Designing a minibinder for Hcp

The target is Hcp from a Gammaproteobacteria bacterium, the protein whose stacked rings form the tube of the type VI secretion system. The site is a face of beta strands and their neighboring loops, and the binder is a helical protein of 81 residues.

Target sequence: MSIYIQYGGIIGQASDAEHKGWMTAYKLAWDVDREITSAASTRGDRESSNASMGELSFVRAMDIATVDLFAEACCGQGKQAVIHLTKTGKGRGDEVYMAYTLKNCFVSDYAVSITPDHRDRPMEIITLGFTYAEVRYTSYDDKGIPITSASRSFDAATNIVG

Starting binder: GFPVFDTVDDALRELRRLARATGNRRIARAFNEVARAIDNGEDGASLWFNFHRQARKIDKYAGDEEAANTLRQLAELARRQ

This is the structural model for those sequences.
Amino acid sequence: MSIYIQYGGIIGQASDAEHKGWMTAYKLAWDVDREITSAASTRGDRESSNASMGELSFVRAMDIATVDLFAEACCGQGKQAVIHLTKTGKGRGDEVYMAYTLKNCFVSDYAVSITPDHRDRPMEIITLGFTYAEVRYTSYDDKGIPITSASRSFDAATNIVG
Amino acid sequence: GFPVFDTVDDALRELRRLARATGNRRIARAFNEVARAIDNGEDGASLWFNFHRQARKIDKYAGDEEAANTLRQLAELARRQ
Repeated sequence: MSIYIQYGGIIGQASDAEHKGWMTAYKLAWDVDREITSAASTRGDRESSNASMGELSFVRAMDIATVDLFAEACCGQGKQAVIHLTKTGKGRGDEVYMAYTLKNCFVSDYAVSITPDHRDRPMEIITLGFTYAEVRYTSYDDKGIPITSASRSFDAATNIVG
Repeated sequence: GFPVFDTVDDALRELRRLARATGNRRIARAFNEVARAIDNGEDGASLWFNFHRQARKIDKYAGDEEAANTLRQLAELARRQ
């Protein structure tokens, strides 16, 4: 199972034929959270009118993309992220079973951790904030042919589900 | 300043105390997820990623500086293991 990330025009080091030049990551985490407040506790709550999409984070080893990710964390403007989750099909190449498309993204947090004195690779955590997300799931048959694909989207700026 | 913790166990104990003292569901959820990750024997990089993310969520959505600082220290302590 692999995670490929494309963010703006950043060039990564993925060598997979279908994801050449994408960034890779070891782990990804995202959640959507909605707080439901009682009428007695609502006093002009700035979050009461829409769902709070959490931030999406991924962790990866530093590579050639690192300097551009750092620059994005410092002063980047809204960009698009495309994230593919892949798994090896039965005797075939990678199958993209999940695709996230995020719009109006910013690198909202960038963290580095280096364990001294060993063969540890420098690792970085990148956190993306965004106002639009599309989630697409694709199932495949035993031959690697897509059977079905479904998608839904949410625009946090307008609170519209697609 | 915030308290400084020397061990994962001490920081974890403090996070549990904060969850109970505040009654904050986000802090309680963070504690449960952190405790589960440690019990599952996840490696140091995975724990660091998880705990750093939990700290950021507490800062942003709960606004509890003590809990967020405790989680940041947990992340660094776990990374070293």

Every structure and outcome here is computed, with no experiment behind it. At the start, the binder's third helix lies across the strands, with W48 and F49 against the sheet and R53, R56, K57 and K60 pairing with acidic target residues. Each variant is made from the best design so far and compared with it. Mutations are always in the binder.

Before L18->Q and F49->L go on the order sheet, do they hurt binding?

Prediction: No, they are essentially neutral, and neither is kept. Position 18, in the first helix, stays clear of the target. F49 covers target K27, L28, A29, S57, F58, V59 and I125, and leucine reaches all but F58, suggesting that this largely nonpolar patch can accept a somewhat smaller hydrophobe.

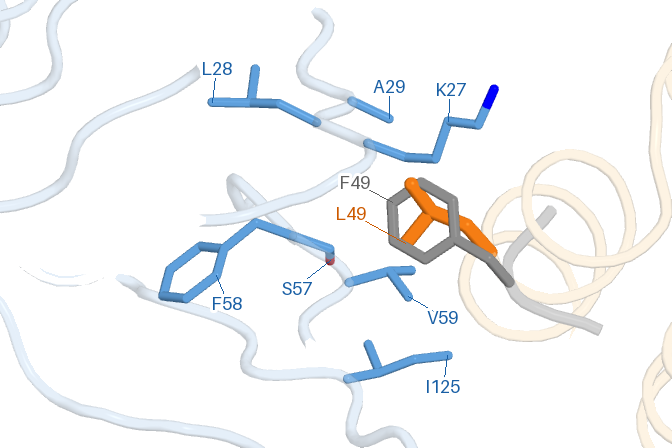
F49->L beside target K27, A29, V59 and I125, with the old side chain gray, the new one orange and the target's residues blue. These views use one predicted model apiece and draw its polar contacts as dashes; only those that persist from model to model count as bonds in the text.

Where does the G44->S variant land relative to the best design so far?

Prediction: Above it, so S44 is carried forward. Neither residue makes lasting contact with the target, although neighboring binder D43 gains a hydrogen bond to target Y26. Replacing flexible glycine may steady this end of the third helix.

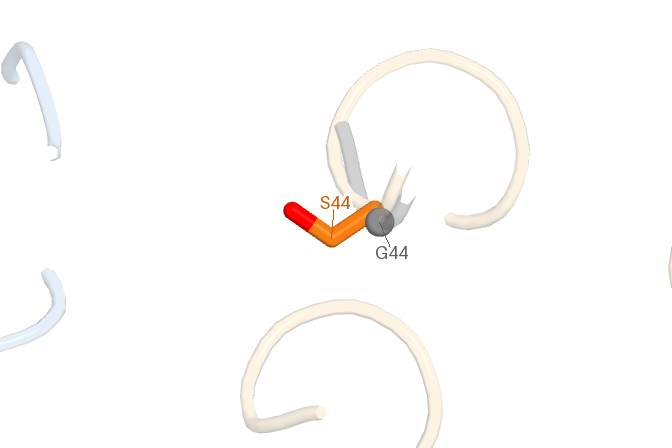
G44->S, with no target residue near enough to draw.

True or false: A45->V with R53->Y strengthens binding.

Prediction: True, binding improves, and both are kept. Valine retains alanine's contact with target M123 and also reaches Y26. Tyrosine gives up arginine's salt bridge to target D31, but hydrogen-bonds to that residue's side chain and backbone while resting against A29 and S57. Either mutation could be responsible.

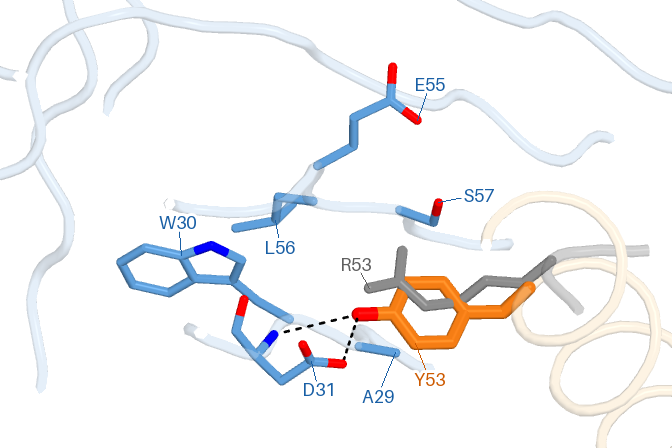
R53->Y among target A29, W30, D31 and S57.

Is the variant with R29->K and R79->F predicted to bind more strongly?

Prediction: No, it appears comparable and is set aside. Position 29, in the second helix, has no stable target contact here. In the fourth helix, F79 still leans on target S113 but loses arginine's hydrogen bond, which seems dispensable in this setting.

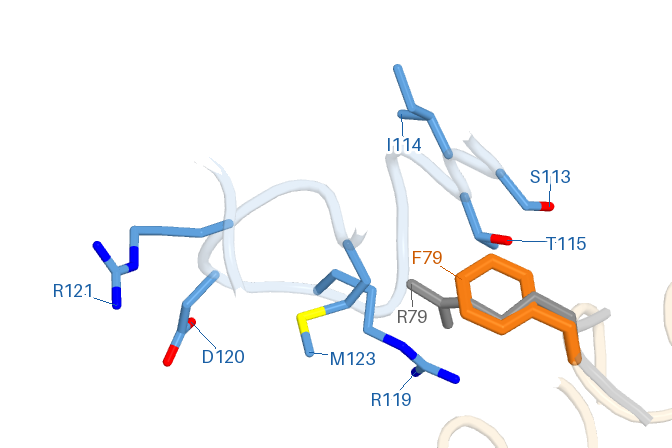
R79->F near target S113, T115 and D120.

Is the effect of S46->T with F49->I on affinity enhancing, neutral or detrimental?

Prediction: Strongly detrimental, so both are dropped. T46 hydrogen-bonds to target K27, which serine simply touched, and I49 reaches the same residues as phenylalanine. The binder loses its contacts with target Y26, but the contacts hardly explain so large a fall. Isoleucine branches next to the backbone and may fit less well than leucine.

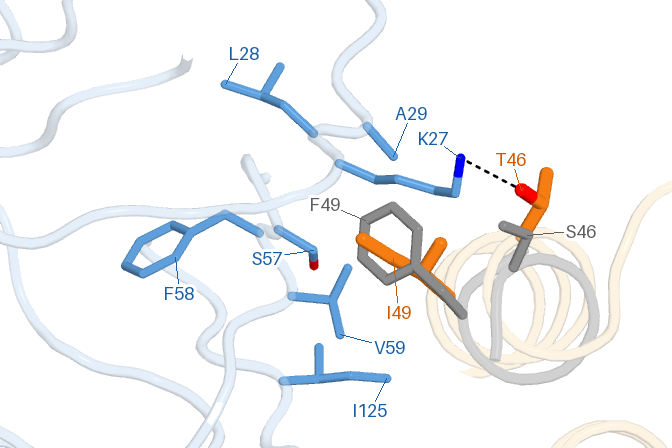
F49->I and S46->T beside target K27, A29, V59 and I125.

After R26->K and R79->V, how well does this binder bind?

Prediction: Probably less well than before, and neither stays. K26, in the second helix, preserves the salt bridge to target D33. Valine loses hold of target S113, which both arginine and phenylalanine reached, so position 79 may need a longer side chain.

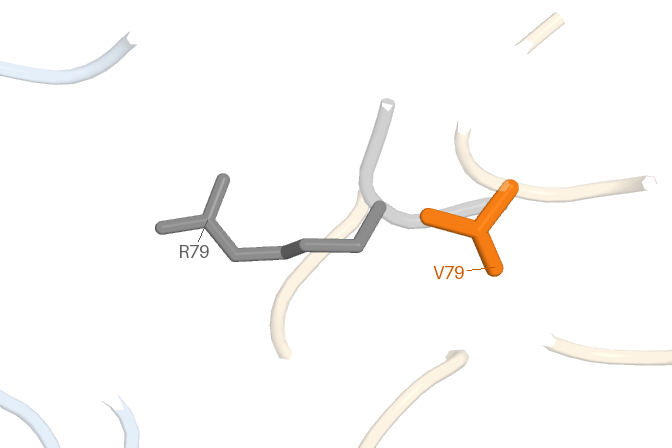
R79->V, with the old binder laid onto the new pose and no target residue near enough to draw.

If we order R25->G with W48->L, should we expect binding to suffer?

Prediction: Yes, badly, and the pair is discarded. R25 has no lasting target contact in this design. W48 spreads across target V59, V112, S113, M123, E124 and I125, whereas leucine only grazes S113 and I125. Losing the broad ring is the likely cost, though glycine could also loosen the second helix.

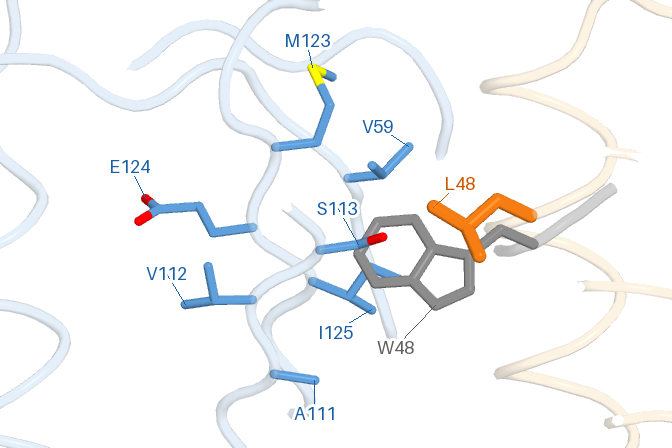
W48->L against target V59, S113, M123 and I125.

Where does Y53->R with R79->F land against the best design so far?

Prediction: Below it, so neither is kept. Arginine restores the salt bridge to target D31 but loses tyrosine's bond to the D31 backbone. F79 gives up its hydrogen bond and lies against target S113, I114 and M123. Since F79 was tolerated earlier, suspicion falls on position 53.

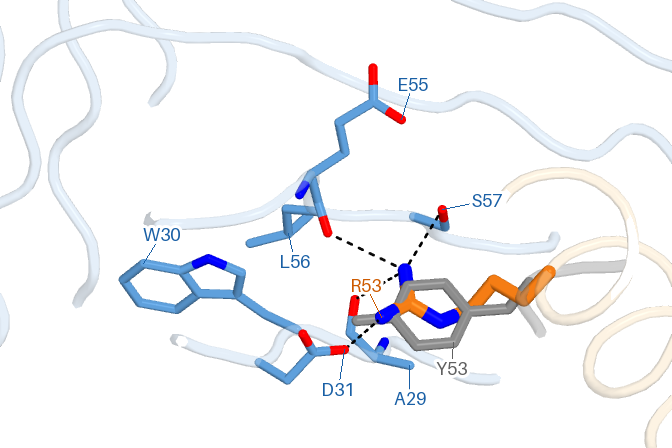
Y53->R among target A29, D31, E55 and S57.

True or false: R20->A with S46->T tightens binding.

Prediction: False, binding is essentially unchanged, and the pair is left behind. Position 20, in the first helix, is off the interface, and threonine touches target K27 as serine does. That tolerance points to I49 as the likelier problem when T46 appeared before.

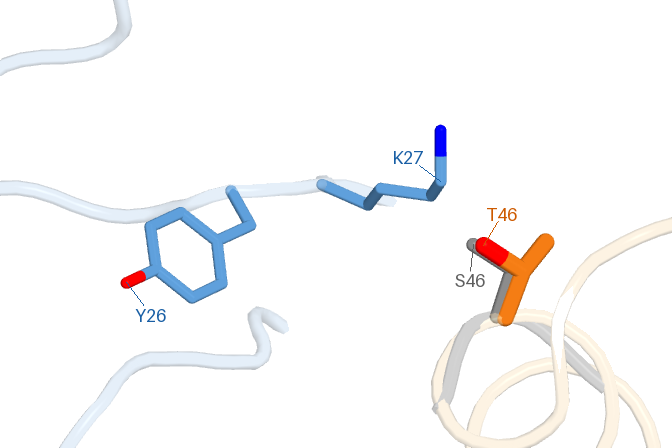
S46->T beside target Y26 and K27.

Is the K57->F variant expected to bind more strongly?

Prediction: No, it appears comparable and is not adopted. Lysine's salt bridge to target D31 gives way to a ring lying against D31 and D33. Binder R26 switches from D33 to D31, and R29 joins it, perhaps making up for the lost charge.

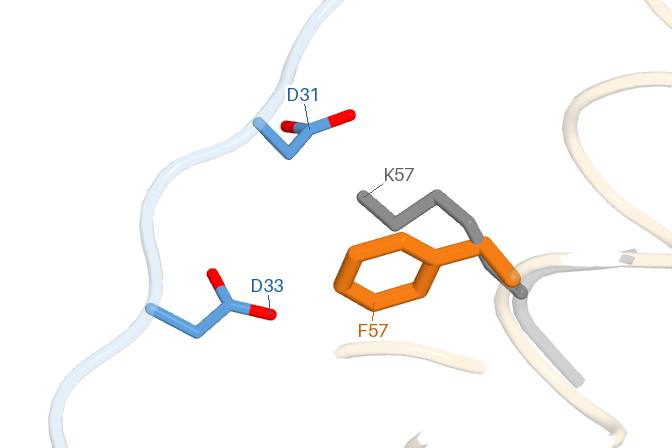
K57->F beside target D31 and D33.

How would you classify K57->F with K60->F: enhancing, neutral or detrimental?

Prediction: Enhancing, and both are carried forward. F57 again lies against target D31 and D33, while binder R29 pairs with D31 and R26 gains E35. F60 trades a salt bridge with target E55 for contact along M53, G54 and E55. Glycine leaves the loop's backbone exposed, which may suit a flat ring. Because K57->F alone was neutral, the gain seems to come from F60, though it may need F57 alongside.

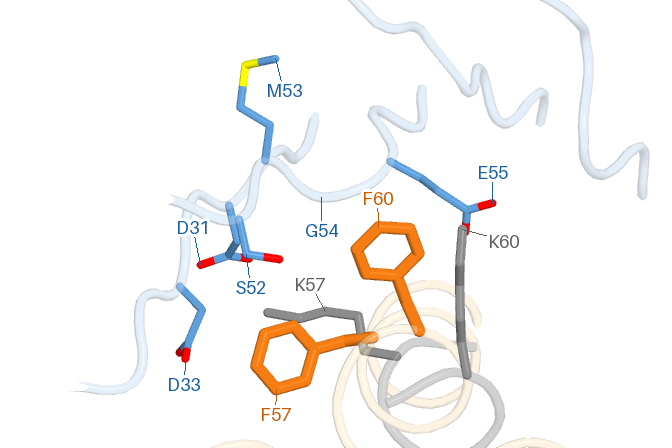
K60->F and K57->F along target D31, D33, M53, G54 and E55.

With S44->G and F57->H, how well does the binder hold on?

Prediction: Probably far less well, so S44 and F57 stay. Histidine hydrogen-bonds to target D31 instead of covering D31 and D33, and binder R29 and Y61 lose their bonds to D31. Position 44 still makes no contact, but reverting it undoes an earlier gain, so both mutations may contribute.

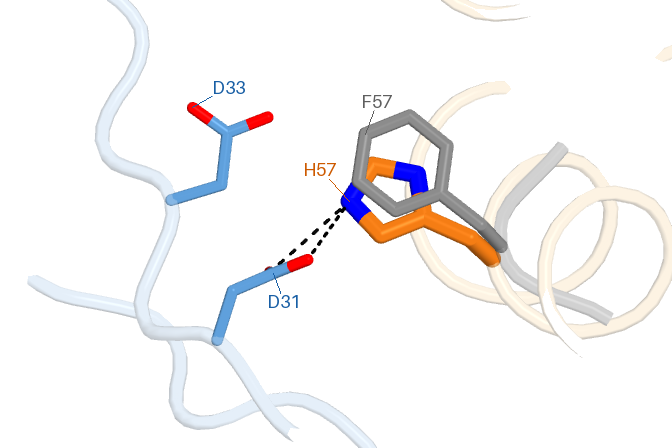
F57->H beside target D31 and D33.

Before we order R26->G with F49->K, does the pair hurt binding?

Prediction: Yes, severely, and it is dropped. The variant has no reliably modelled placement, so its contacts are unknown. Glycine cannot make R26's salt bridges to target D33 and E35, and lysine would bring a charge to the nonpolar patch beside target K27. Either could be costly.

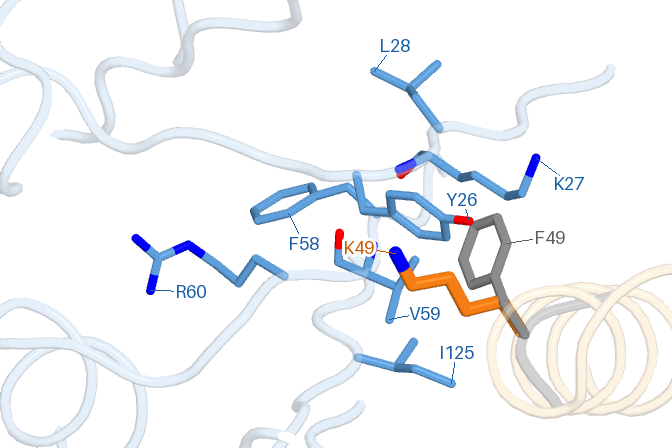
F49->K near target K27, L28, V59 and I125, with the variant laid onto the earlier design's pose.

Where does Y53->R on its own land?

Prediction: Far below the best design so far, so tyrosine stays. Y53 nestles against target A29, W30, D31 and S57 and bonds to both the side chain and backbone of D31. Arginine offers a salt bridge to D31 and hydrogen bonds to S57 and the E55 backbone, but covers only A29. Binder F60 and Y61 also lose contacts. This isolates position 53, where a snug ring appears to be worth more than a charge pair.

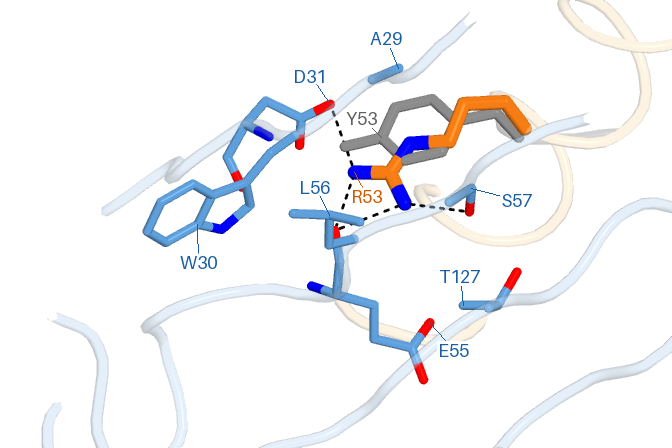
Y53->R among target A29, W30, D31, E55 and S57.

True or false: R26->Q with R79->Y improves binding.

Prediction: False, binding weakens, and neither is kept. Glutamine replaces salt bridges to target D33 and E35 with a hydrogen bond to D33. Tyrosine still touches target S113 but loses the hydrogen bond there and the salt bridge to D120. Both remove charge facing acidic loops, and their effects cannot be separated.

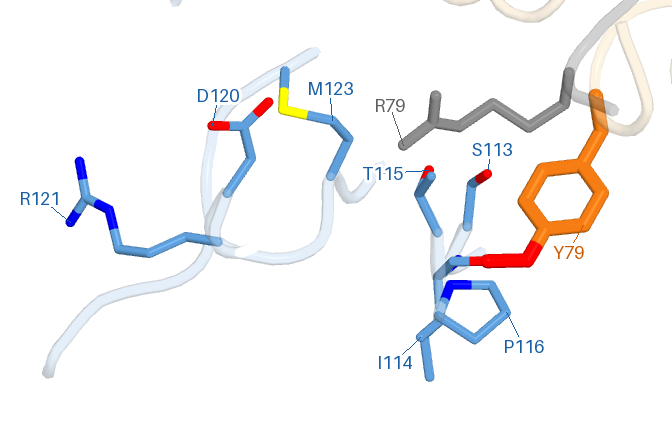
R79->Y near target S113, T115 and D120.

Is the variant with R25->Y and F49->V predicted to bind more tightly?

Prediction: No, it appears much weaker and is discarded. R25 by now forms salt bridges with target D33 and E35, while tyrosine manages only a hydrogen bond to D33. V49 reaches just target V59 and I125, and binder V45, S46 and W48 each lose contact too. An underfilled center is a plausible cause, alongside the lost charge.

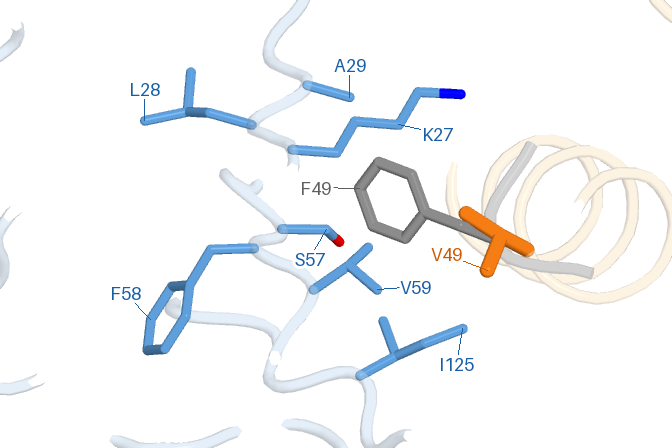
F49->V facing target K27, A29, V59 and I125.

The best design overall carries G44->S, A45->V, R53->Y, K57->F and K60->F. It is predicted to bind far better than the start, with a confidently modelled interface.

Final binder: GFPVFDTVDDALRELRRLARATGNRRIARAFNEVARAIDNGEDSVSLWFNFHYQARFIDFYAGDEEAANTLRQLAELARRQ

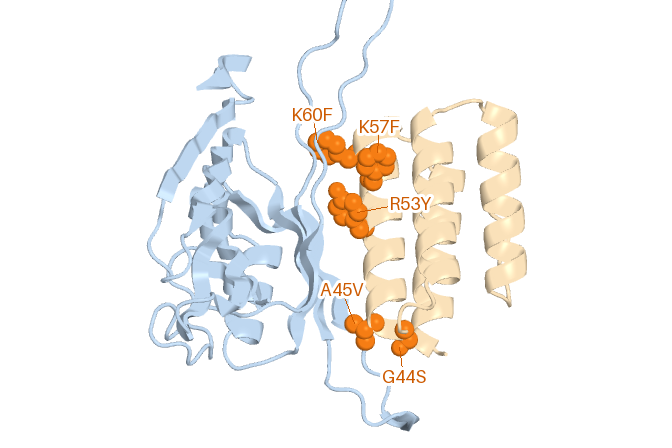
The whole final complex, with the target pale blue, the binder pale orange and the side chains that differ from the start as orange spheres.

The predictions favor a helix that lays large rings across Hcp's strands. Binder W48 covers the area around target M123 and I125, and F49 the patch around A29 and V59, with leucine a tolerable substitute at 49. Position 53 favors tyrosine, which combines surface contact with hydrogen bonds to target D31. Phenylalanine at 60, accompanied by F57, suits the loop around target G54, where binder Y61 also bonds to the backbone. Serine is preferred to glycine at 44.

Around that center, the favored design meets acidic residues with arginines: binder R25 and R26 at target D33 and E35, R29 at D31, R56 at E55 and D109, and R79 at D120. The predictions argue most directly against arginine at 53. From paired mutations, they also caution against shrinking W48, putting isoleucine, valine or lysine at 49, using histidine at 57 or a short side chain at 79, and removing the charge at 25 or 26.